Interviewer: What surface does this nanobody cover on its target, a bacterial UBC core domain-containing protein?

The target sequence is: MYQSPRMLRLEEDYRSIQELIKKSKFITFEAFGNPPERYIVTYTCRGIKLDALSKKIIPTNFHQVEIYLPTTYPRVKPNLEWLTFIYHPNIGSNRHVCLGGWAPSETLDRLCVRLGEMIQYKNYDEFDSLNVSAATWALQNKDKLPIDTRQLEENKVDMGNPYEVKFS

The starting nanobody is: QGQLVESGGGLVQPGGSLRLSCADAGDINDLTTMAWYRQAPGKERELVARILGDRPLYYADFVKGRFTISRDNAKSTLYLQMNSLKPEDTAMYYCARWDLDDPDKEYWGQGTRVTVSA

In silico complex, binder last:
């Protein structure tokens, strides 16, 4: 049976994100289509948002992004729509996300980790920003960034069950 | 410092139900993430369900609609209600806990065995 390069890539992406959630305590997803071409990715990790009433920058720990792999993918980048409130230089109030450089070789799992690193301010670009206020604030408040020392993707040794019995 | 204790596993026929419990020695709050994982013989561990506070976050495709993750705050206990069990659900089931605000608070249970066979 012939499979198009797009269909082979969609299947590779689905396998990659399934493997990712085995190694991440912070990332889960829901997938749509067969093979999937739309995902809602959920992050439970440290982040910040601008509170509309108080105008204060406050913690937020629940984040969702919609990822759509359009018909021309992987020749073109995924479509992203940020679903939750976040205060970040590269995520605008219109829910659009600036990915910076993306290449067809970046599979879905790599993109998901990179988005999580954006949430935690481990990966952001203050000079090419969609939210200038967030970029300015981040430059002035580096000690307050929601950086987490835990990796979003852990190797199996670090996440291994310490009570698992091994036969030797 | 793993202080999670699973129970409720056992042998059950296909189509049957089990309720797994995970007793947590520490206080559970809105920043506590808990999860059920499973590992079948010869297979890699896989995420079954995840909950943050009282909000279920994720169910794996293979268990959607059959399993329900929940918590009882008064008893500091995590549950997995498993209905319509299949032979493919045979595995060691583990609970895990981590807190979003404290990187040193990560715990795993010893596991409880579930066997689904005629």
């Amino acid at each position: 049976m012939y499979q198009s390069p797009r269909m082979l890539r969609l299947e590779e992406d689905y396998r990659s994100i399934q493997e990712l959630i085995k190694k991440s305590k912070f990332i889960t997803f829901e997938a749509f289509g067969n093979p999937p071409e739309r995902y809602i990715v959920t992050y439970t990790c440290r982040g910040i948002k601008l509170d509309a009433l108080s105008k204060k920058i406050i913690p937020t720990n629940f984040h969702q992004v919609e990822i759509y792999l359009p018909t021309t993918y992987p020749r073109v980048k995924p479509n992203l729509e940020w679903l939750t409130f976040i205060y970040h230089p590269n995520i605008g109030s219109n829910r659009h996300v600036c990915l910076g450089g993306w290449a067809p070789s970046e599979t879905l799992d790599r993109l998901c980790v990179r988005l999580g690193e954006m949430i935690q301010y481990k990966n952001y670009d203050e000079f090419d920003s969609l939210n200038v206020s967030a970029a300015t604030w981040a430059l002035q408040n580096k000690d307050k960034l929601p950086i987490d020392t835990r990796q979003l993707e852990e190797n199996k040794v670090d996440m291994g069950n310490p009570y698992e019995v091994k036969f030797s | 410092q793993g202080q999670l204790v699973e129970s409720g596993g056992g042998l059950v026929q296909p189509g049957g139900s089990l309720r797994l419990s995970c007793a947590d020695a520490g206080d559970i709050n809105d920043l506590t993430t808990m999860a059920w994982y499973r590992q079948a013989p010869g297979k890699e561990r896989e995420l079954v369900a995840r909950i943050l506070g009282d909000r279920p976050l994720y169910y794996a495709d293979f268990v959607k609609g059959r399993f329900t993750i929940s918590r009882d705050n008064a008893k500091s206990t995590l549950y997995l209600q498993m209905n319509s069990l299949k032979p493919e659900d045979t595995a060691m089931y583990y609970c895990a806990r981590w807190d979003l605000d404290d990187p040193d608070k990560e715990y795993w249970g010893q596991g409880t065995r579930v066997t689904v066979s005629a």

Designer: It covers part of a helix, neighbouring strands and loops, and the C-terminal tail. Structures and outcomes here are computed, not measured: each change in binding reflects how a structure predictor rates that mutant's interface. Numbering is sequential along each chain, not by antibody convention.

Interviewer: Could D54E, K105R and E106D tighten the hold? Of these, only E106 in CDR3 has steady contacts, forming a salt bridge with target K25 near the like-charged E154.

Designer: No, the predicted hold stays similar, and the start remains the incumbent. D106 keeps the bridge and avoids target E154, while E54 and R105 find no steady partner.

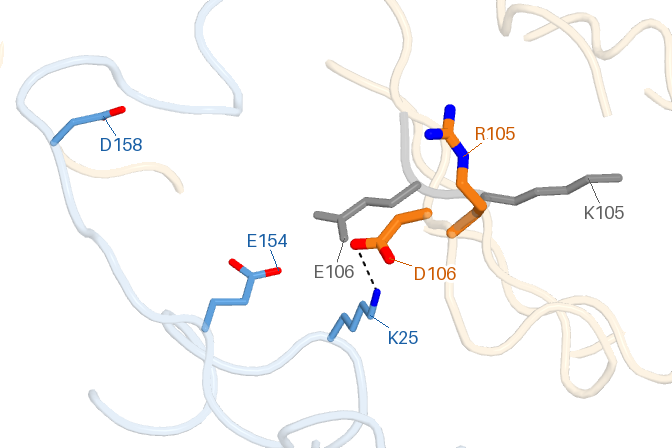
E106D and K105R with target K25, E154 and D158, showing old side chains in gray, new in orange and target residues in blue. Here and below, any dashes link polar atoms that lie close in one sampled model; only those that persist from model to model count as bonds in the text.

Interviewer: Y58 in CDR2 rests against target I21 and T28. Is binding stronger or weaker with Y58L?

Designer: Far weaker, by prediction. The mutant cannot be placed reliably, perhaps because leucine lacks the ring's broad packing surface.

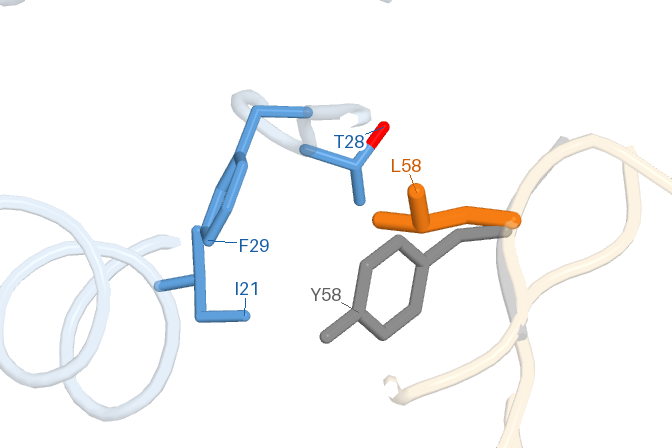
Y58L overlaid on the incumbent's pose, with target I21, T28 and F29.

Interviewer: Do R55Y, L57D and D102Y leave the target bound more firmly? R55 touches target F62, L57 meets target T44 and F62, and D102 grazes target R46 and R150.

Designer: No, far less firmly as modelled, with no dependable pose. A charge beside target F62 may be costly, but the mutations cannot be separated.

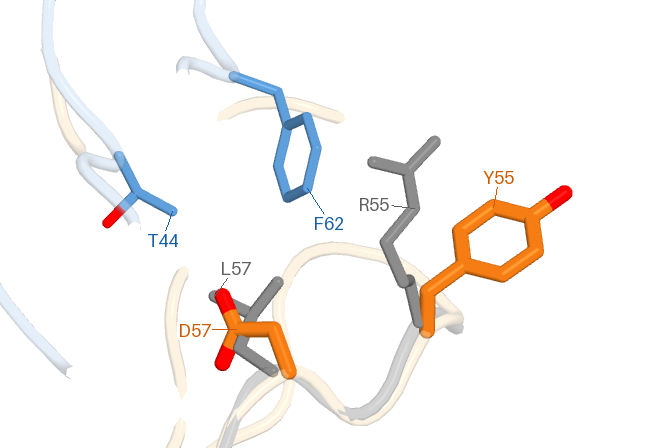
L57D and R55Y overlaid on the incumbent's pose, with target T44 and F62.

Interviewer: W98 in CDR3 lies against target K25 and hydrogen-bonds to its backbone. Could W98D tighten the hold?

Designer: No, a far looser hold is predicted, and placement becomes uncertain. An acid near lysine apparently cannot replace tryptophan's large, flat ring.

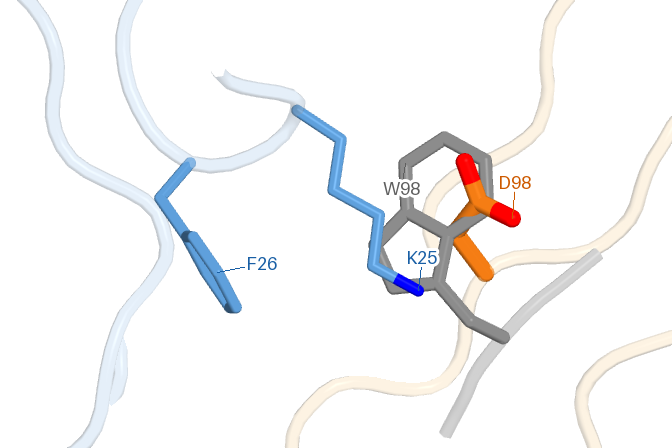
W98D with target K25 and F26.

Interviewer: Stronger or weaker with T32V, R55N and E106D? T32 in CDR1 has no steady partner, R55 touches target F62, and E106 pairs with target K25.

Designer: Stronger in the prediction, so this mutant becomes the incumbent. D106 bridges target K25 and R150, while V32 and N55 make no steady contact. Binder R45, W98 and W108 gain contacts with target M159, though L52 leaves target T44 and W98 loses its hydrogen bond. Better charge pairing may help, but this mutant alone cannot assign credit.

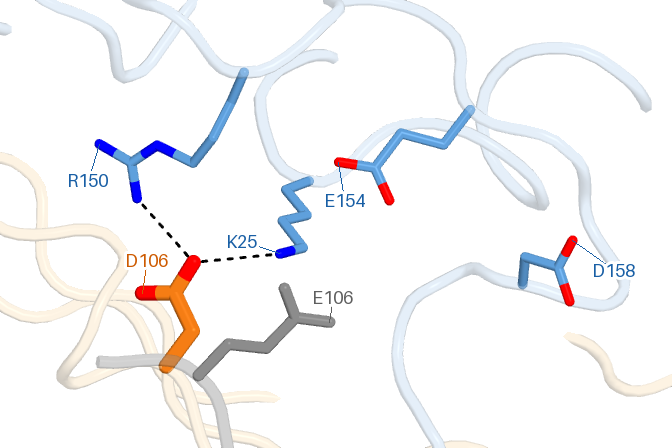
E106D with target K25, R150, E154 and D158.

Interviewer: L100 touches target T44 and N61, its backbone bonding to target R150. P103 leans on that arginine, and D106 pairs with it. Is the target held more firmly after L100M, P103G and D106E?

Designer: No, far less firmly, with no clear pose computed. Glycine may loosen CDR3, or the longer side chains may fit poorly.

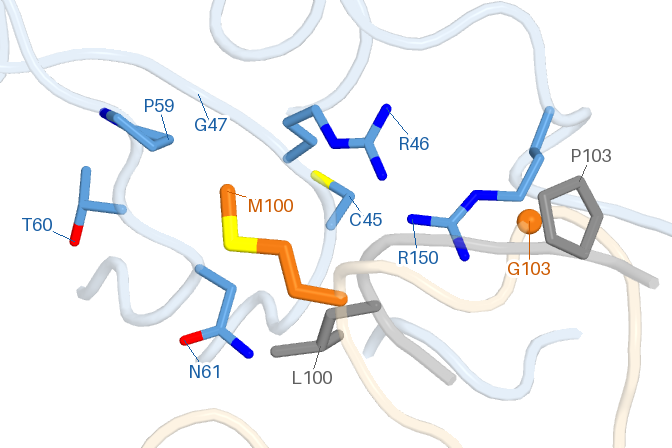
L100M and P103G with target R46, N61 and R150.

Interviewer: R50 in CDR2 hydrogen-bonds to the target backbone at S24, K25 and I27, and touches K25 and T28. Could R50K tighten the hold?

Designer: No, the modelled hold is far looser. Lysine still touches target T28 and gains a bond to T44, but keeps only the K25 backbone bond. Charge alone seems insufficient without arginine's fan of hydrogen-bond donors.

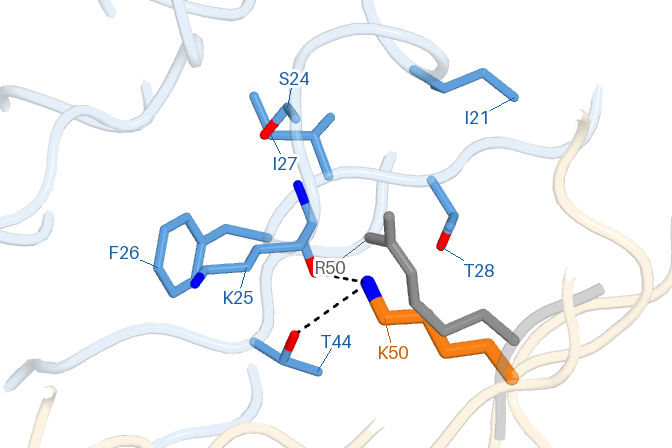
R50K with target S24, K25, I27, T28 and T44.

Interviewer: R50T, Y58M and P103Y replace that arginine, the ring on target I21 and T28, and the proline on target R150. Stronger or weaker?

Designer: Far weaker is the expectation, and no reliable arrangement emerges. Threonine is probably too short for arginine's bonds, though any of the mutations could contribute.

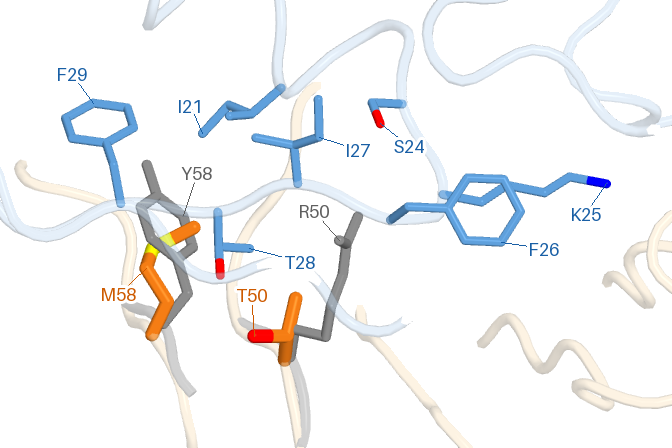
R50T and Y58M overlaid on the incumbent's pose, with target I21, S24, K25, I27 and T28.

Interviewer: Does D106Y, replacing the acid between target K25 and R150, leave the target bound more firmly?

Designer: No, far less firmly by prediction. The pose is uncertain, plausibly because bulky, neutral tyrosine cannot form salt bridges.

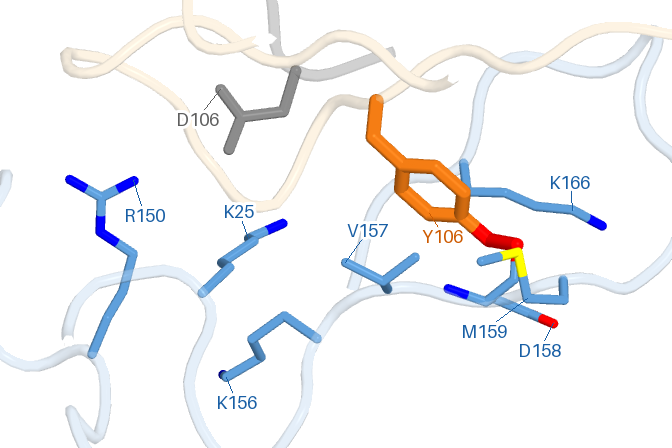
D106Y with target K25, R150 and D158.

Interviewer: In CDR1, L31 brushes target N61 and T33 rests on target T44. Could L31N and T33V, with D106E at the bridging acid, tighten the hold?

Designer: No, the computed hold is far looser. Without a trustworthy pose, contacts cannot show which mutation matters.

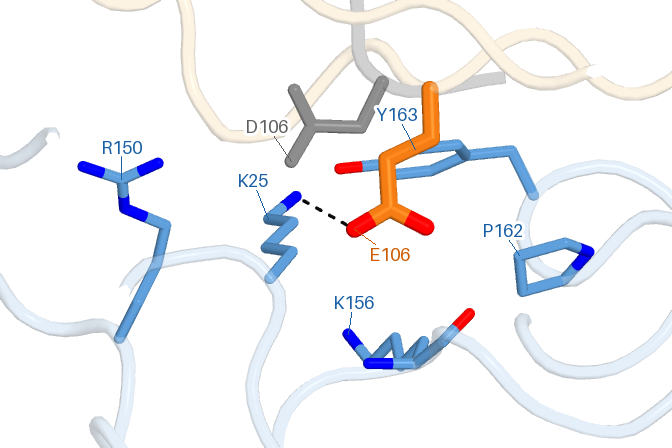
D106E with target K25, R150 and K156.

Interviewer: What about Y58L in the present incumbent, where the ring still meets target I21 and T28: stronger or weaker?

Designer: Weaker, as modelled. Leucine reaches the same residues, so the contacts don't explain the loss, though it may cover them less fully.

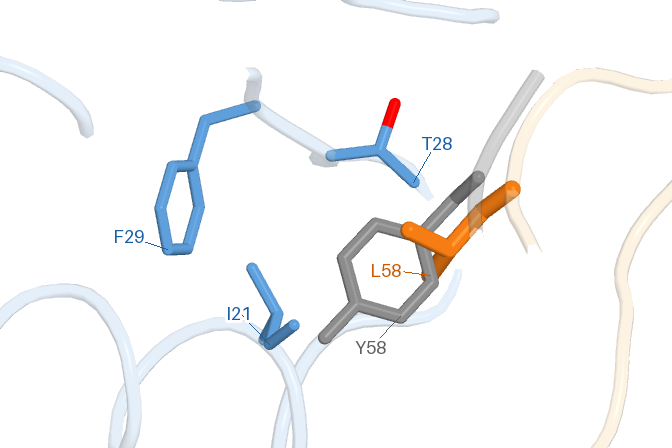
Y58L with target I21, T28 and F29.

Interviewer: Does D106E alone, lengthening the acid that bridges target K25 and R150, secure the target more firmly?

Designer: No, far less firmly in the prediction. Glutamate keeps target K25, loses R150 and approaches the negative E154, while several framework bonds to the target's tail disappear. The shorter acid seems to place its charge better here. Context matters, however, since E106D brings no clear gain alongside D54E and K105R.

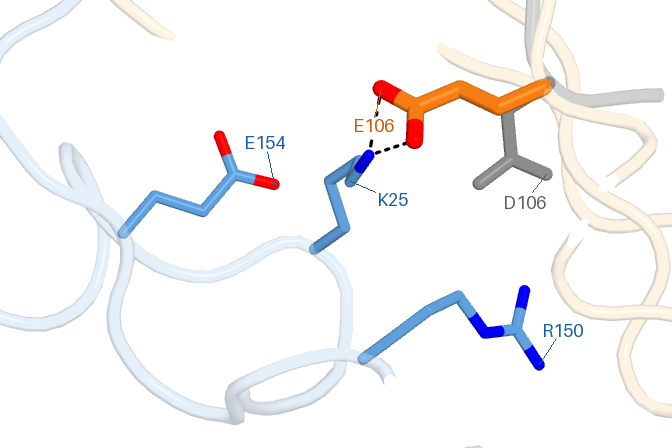
D106E with target K25, R150 and E154.

Interviewer: L57 in CDR2 only skims target T28, T44 and F62. Could L57H tighten the hold?

Designer: No, a far looser hold is expected, with no settled pose. Such light contacts hardly explain that, but this and the mutant containing L57D suggest that polar groups suit the spot poorly.

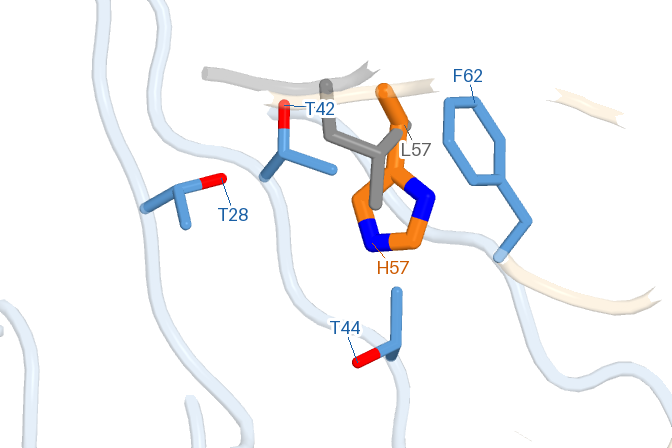
L57H with target T28, T44 and F62.

Interviewer: Stronger or weaker with R50W, replacing the arginine bonded to the target backbone at S24, K25 and I27?

Designer: Far weaker, as computed, without a convincing placement. Like lysine and threonine, tryptophan presumably cannot reproduce arginine's bonding pattern.

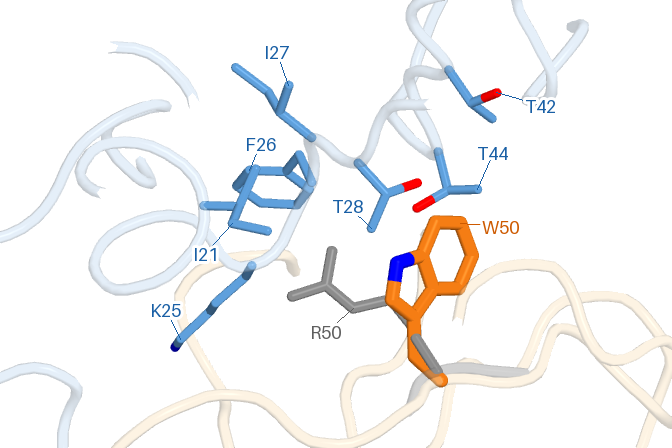
R50W overlaid on the incumbent's pose, with target K25, I27 and T28.

Interviewer: Is the target bound more firmly with N29T, V32T and D106E? N29 and V32 lack steady contacts, while D106 pairs with target K25 and R150.

Designer: No, far less firmly as modelled, and the pose is unresolved. D106E alone causes a large loss, so this says little about the CDR1 mutations.

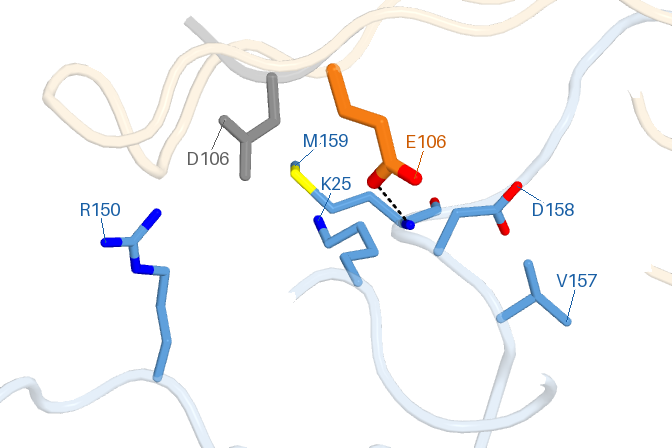
D106E with target K25, R150 and D158.

Interviewer: Could Y58I, swapping the ring on target I21 and T28 for a branched chain, tighten the hold?

Designer: No, the predicted hold is looser. Isoleucine touches target T28 and F29 but leaves I21, and binder R50 stops packing against target K25. New polar contacts elsewhere apparently don't make up for the ring.

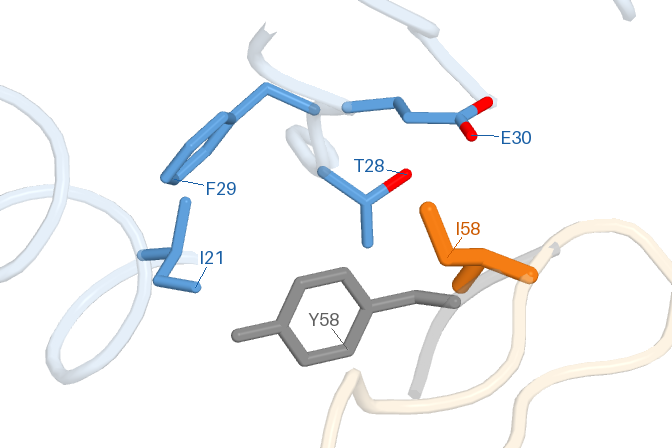
Y58I with target I21, T28 and F29.

Interviewer: D99 in CDR3 hydrogen-bonds through its backbone to target R150. Stronger or weaker with D99G?

Designer: Stronger by prediction, making this the incumbent. Glycine keeps that bond, and D106 now packs against target K25, although hydrogen bonds from binder Q39 to target V165 and binder L100 to target R150 are lost. The aspartate side chain seems dispensable, and glycine may let the loop settle more comfortably.

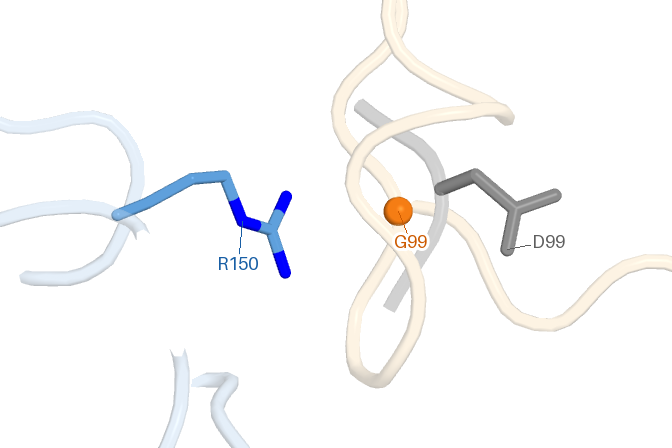
D99G with target R150.

Interviewer: Which design comes out best overall?

Designer: The one carrying T32V, R55N, D99G and E106D. Its predicted binding is far better than the start's, with moderate confidence in the interface.

Its sequence is: QGQLVESGGGLVQPGGSLRLSCADAGDINDLVTMAWYRQAPGKERELVARILGDNPLYYADFVKGRFTISRDNAKSTLYLQMNSLKPEDTAMYYCARWGLDDPDKDYWGQGTRVTVSA

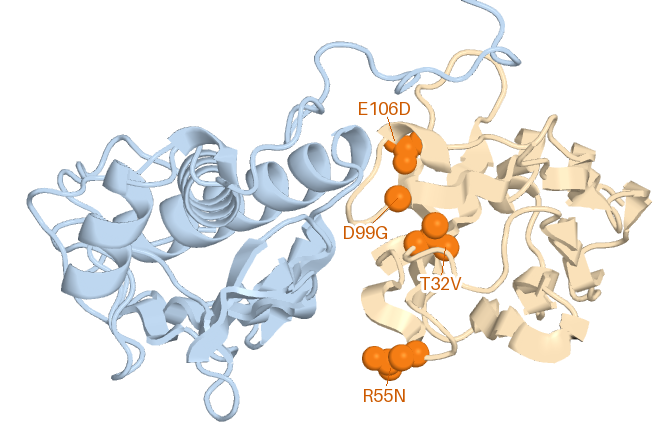
The final complex, with the target pale blue, the binder pale orange and side chains that differ from the start as orange spheres.

Interviewer: What does this target want from a binder?

Designer: In CDR2, the predictions favor arginine at 50 to bond with the target's backbone, tyrosine at 58 to cover target I21, T28 and F29, and leucine at 57. In CDR3, they favor tryptophan at 98 against target K25 and M159, glycine at 99, and a short acid at 106 between target K25 and R150. Binder L100 and P103 add packing, and framework residues such as R45 and W108 meet the target's tail, though none of these is tested alone.

The predictions argue against aliphatic replacements at binder position 58, polar ones at 57 and aspartate at 98. Even conservative swaps, lysine at 50 or glutamate at 106, fare poorly, suggesting that this surface needs each charge delivered with a particular shape and reach.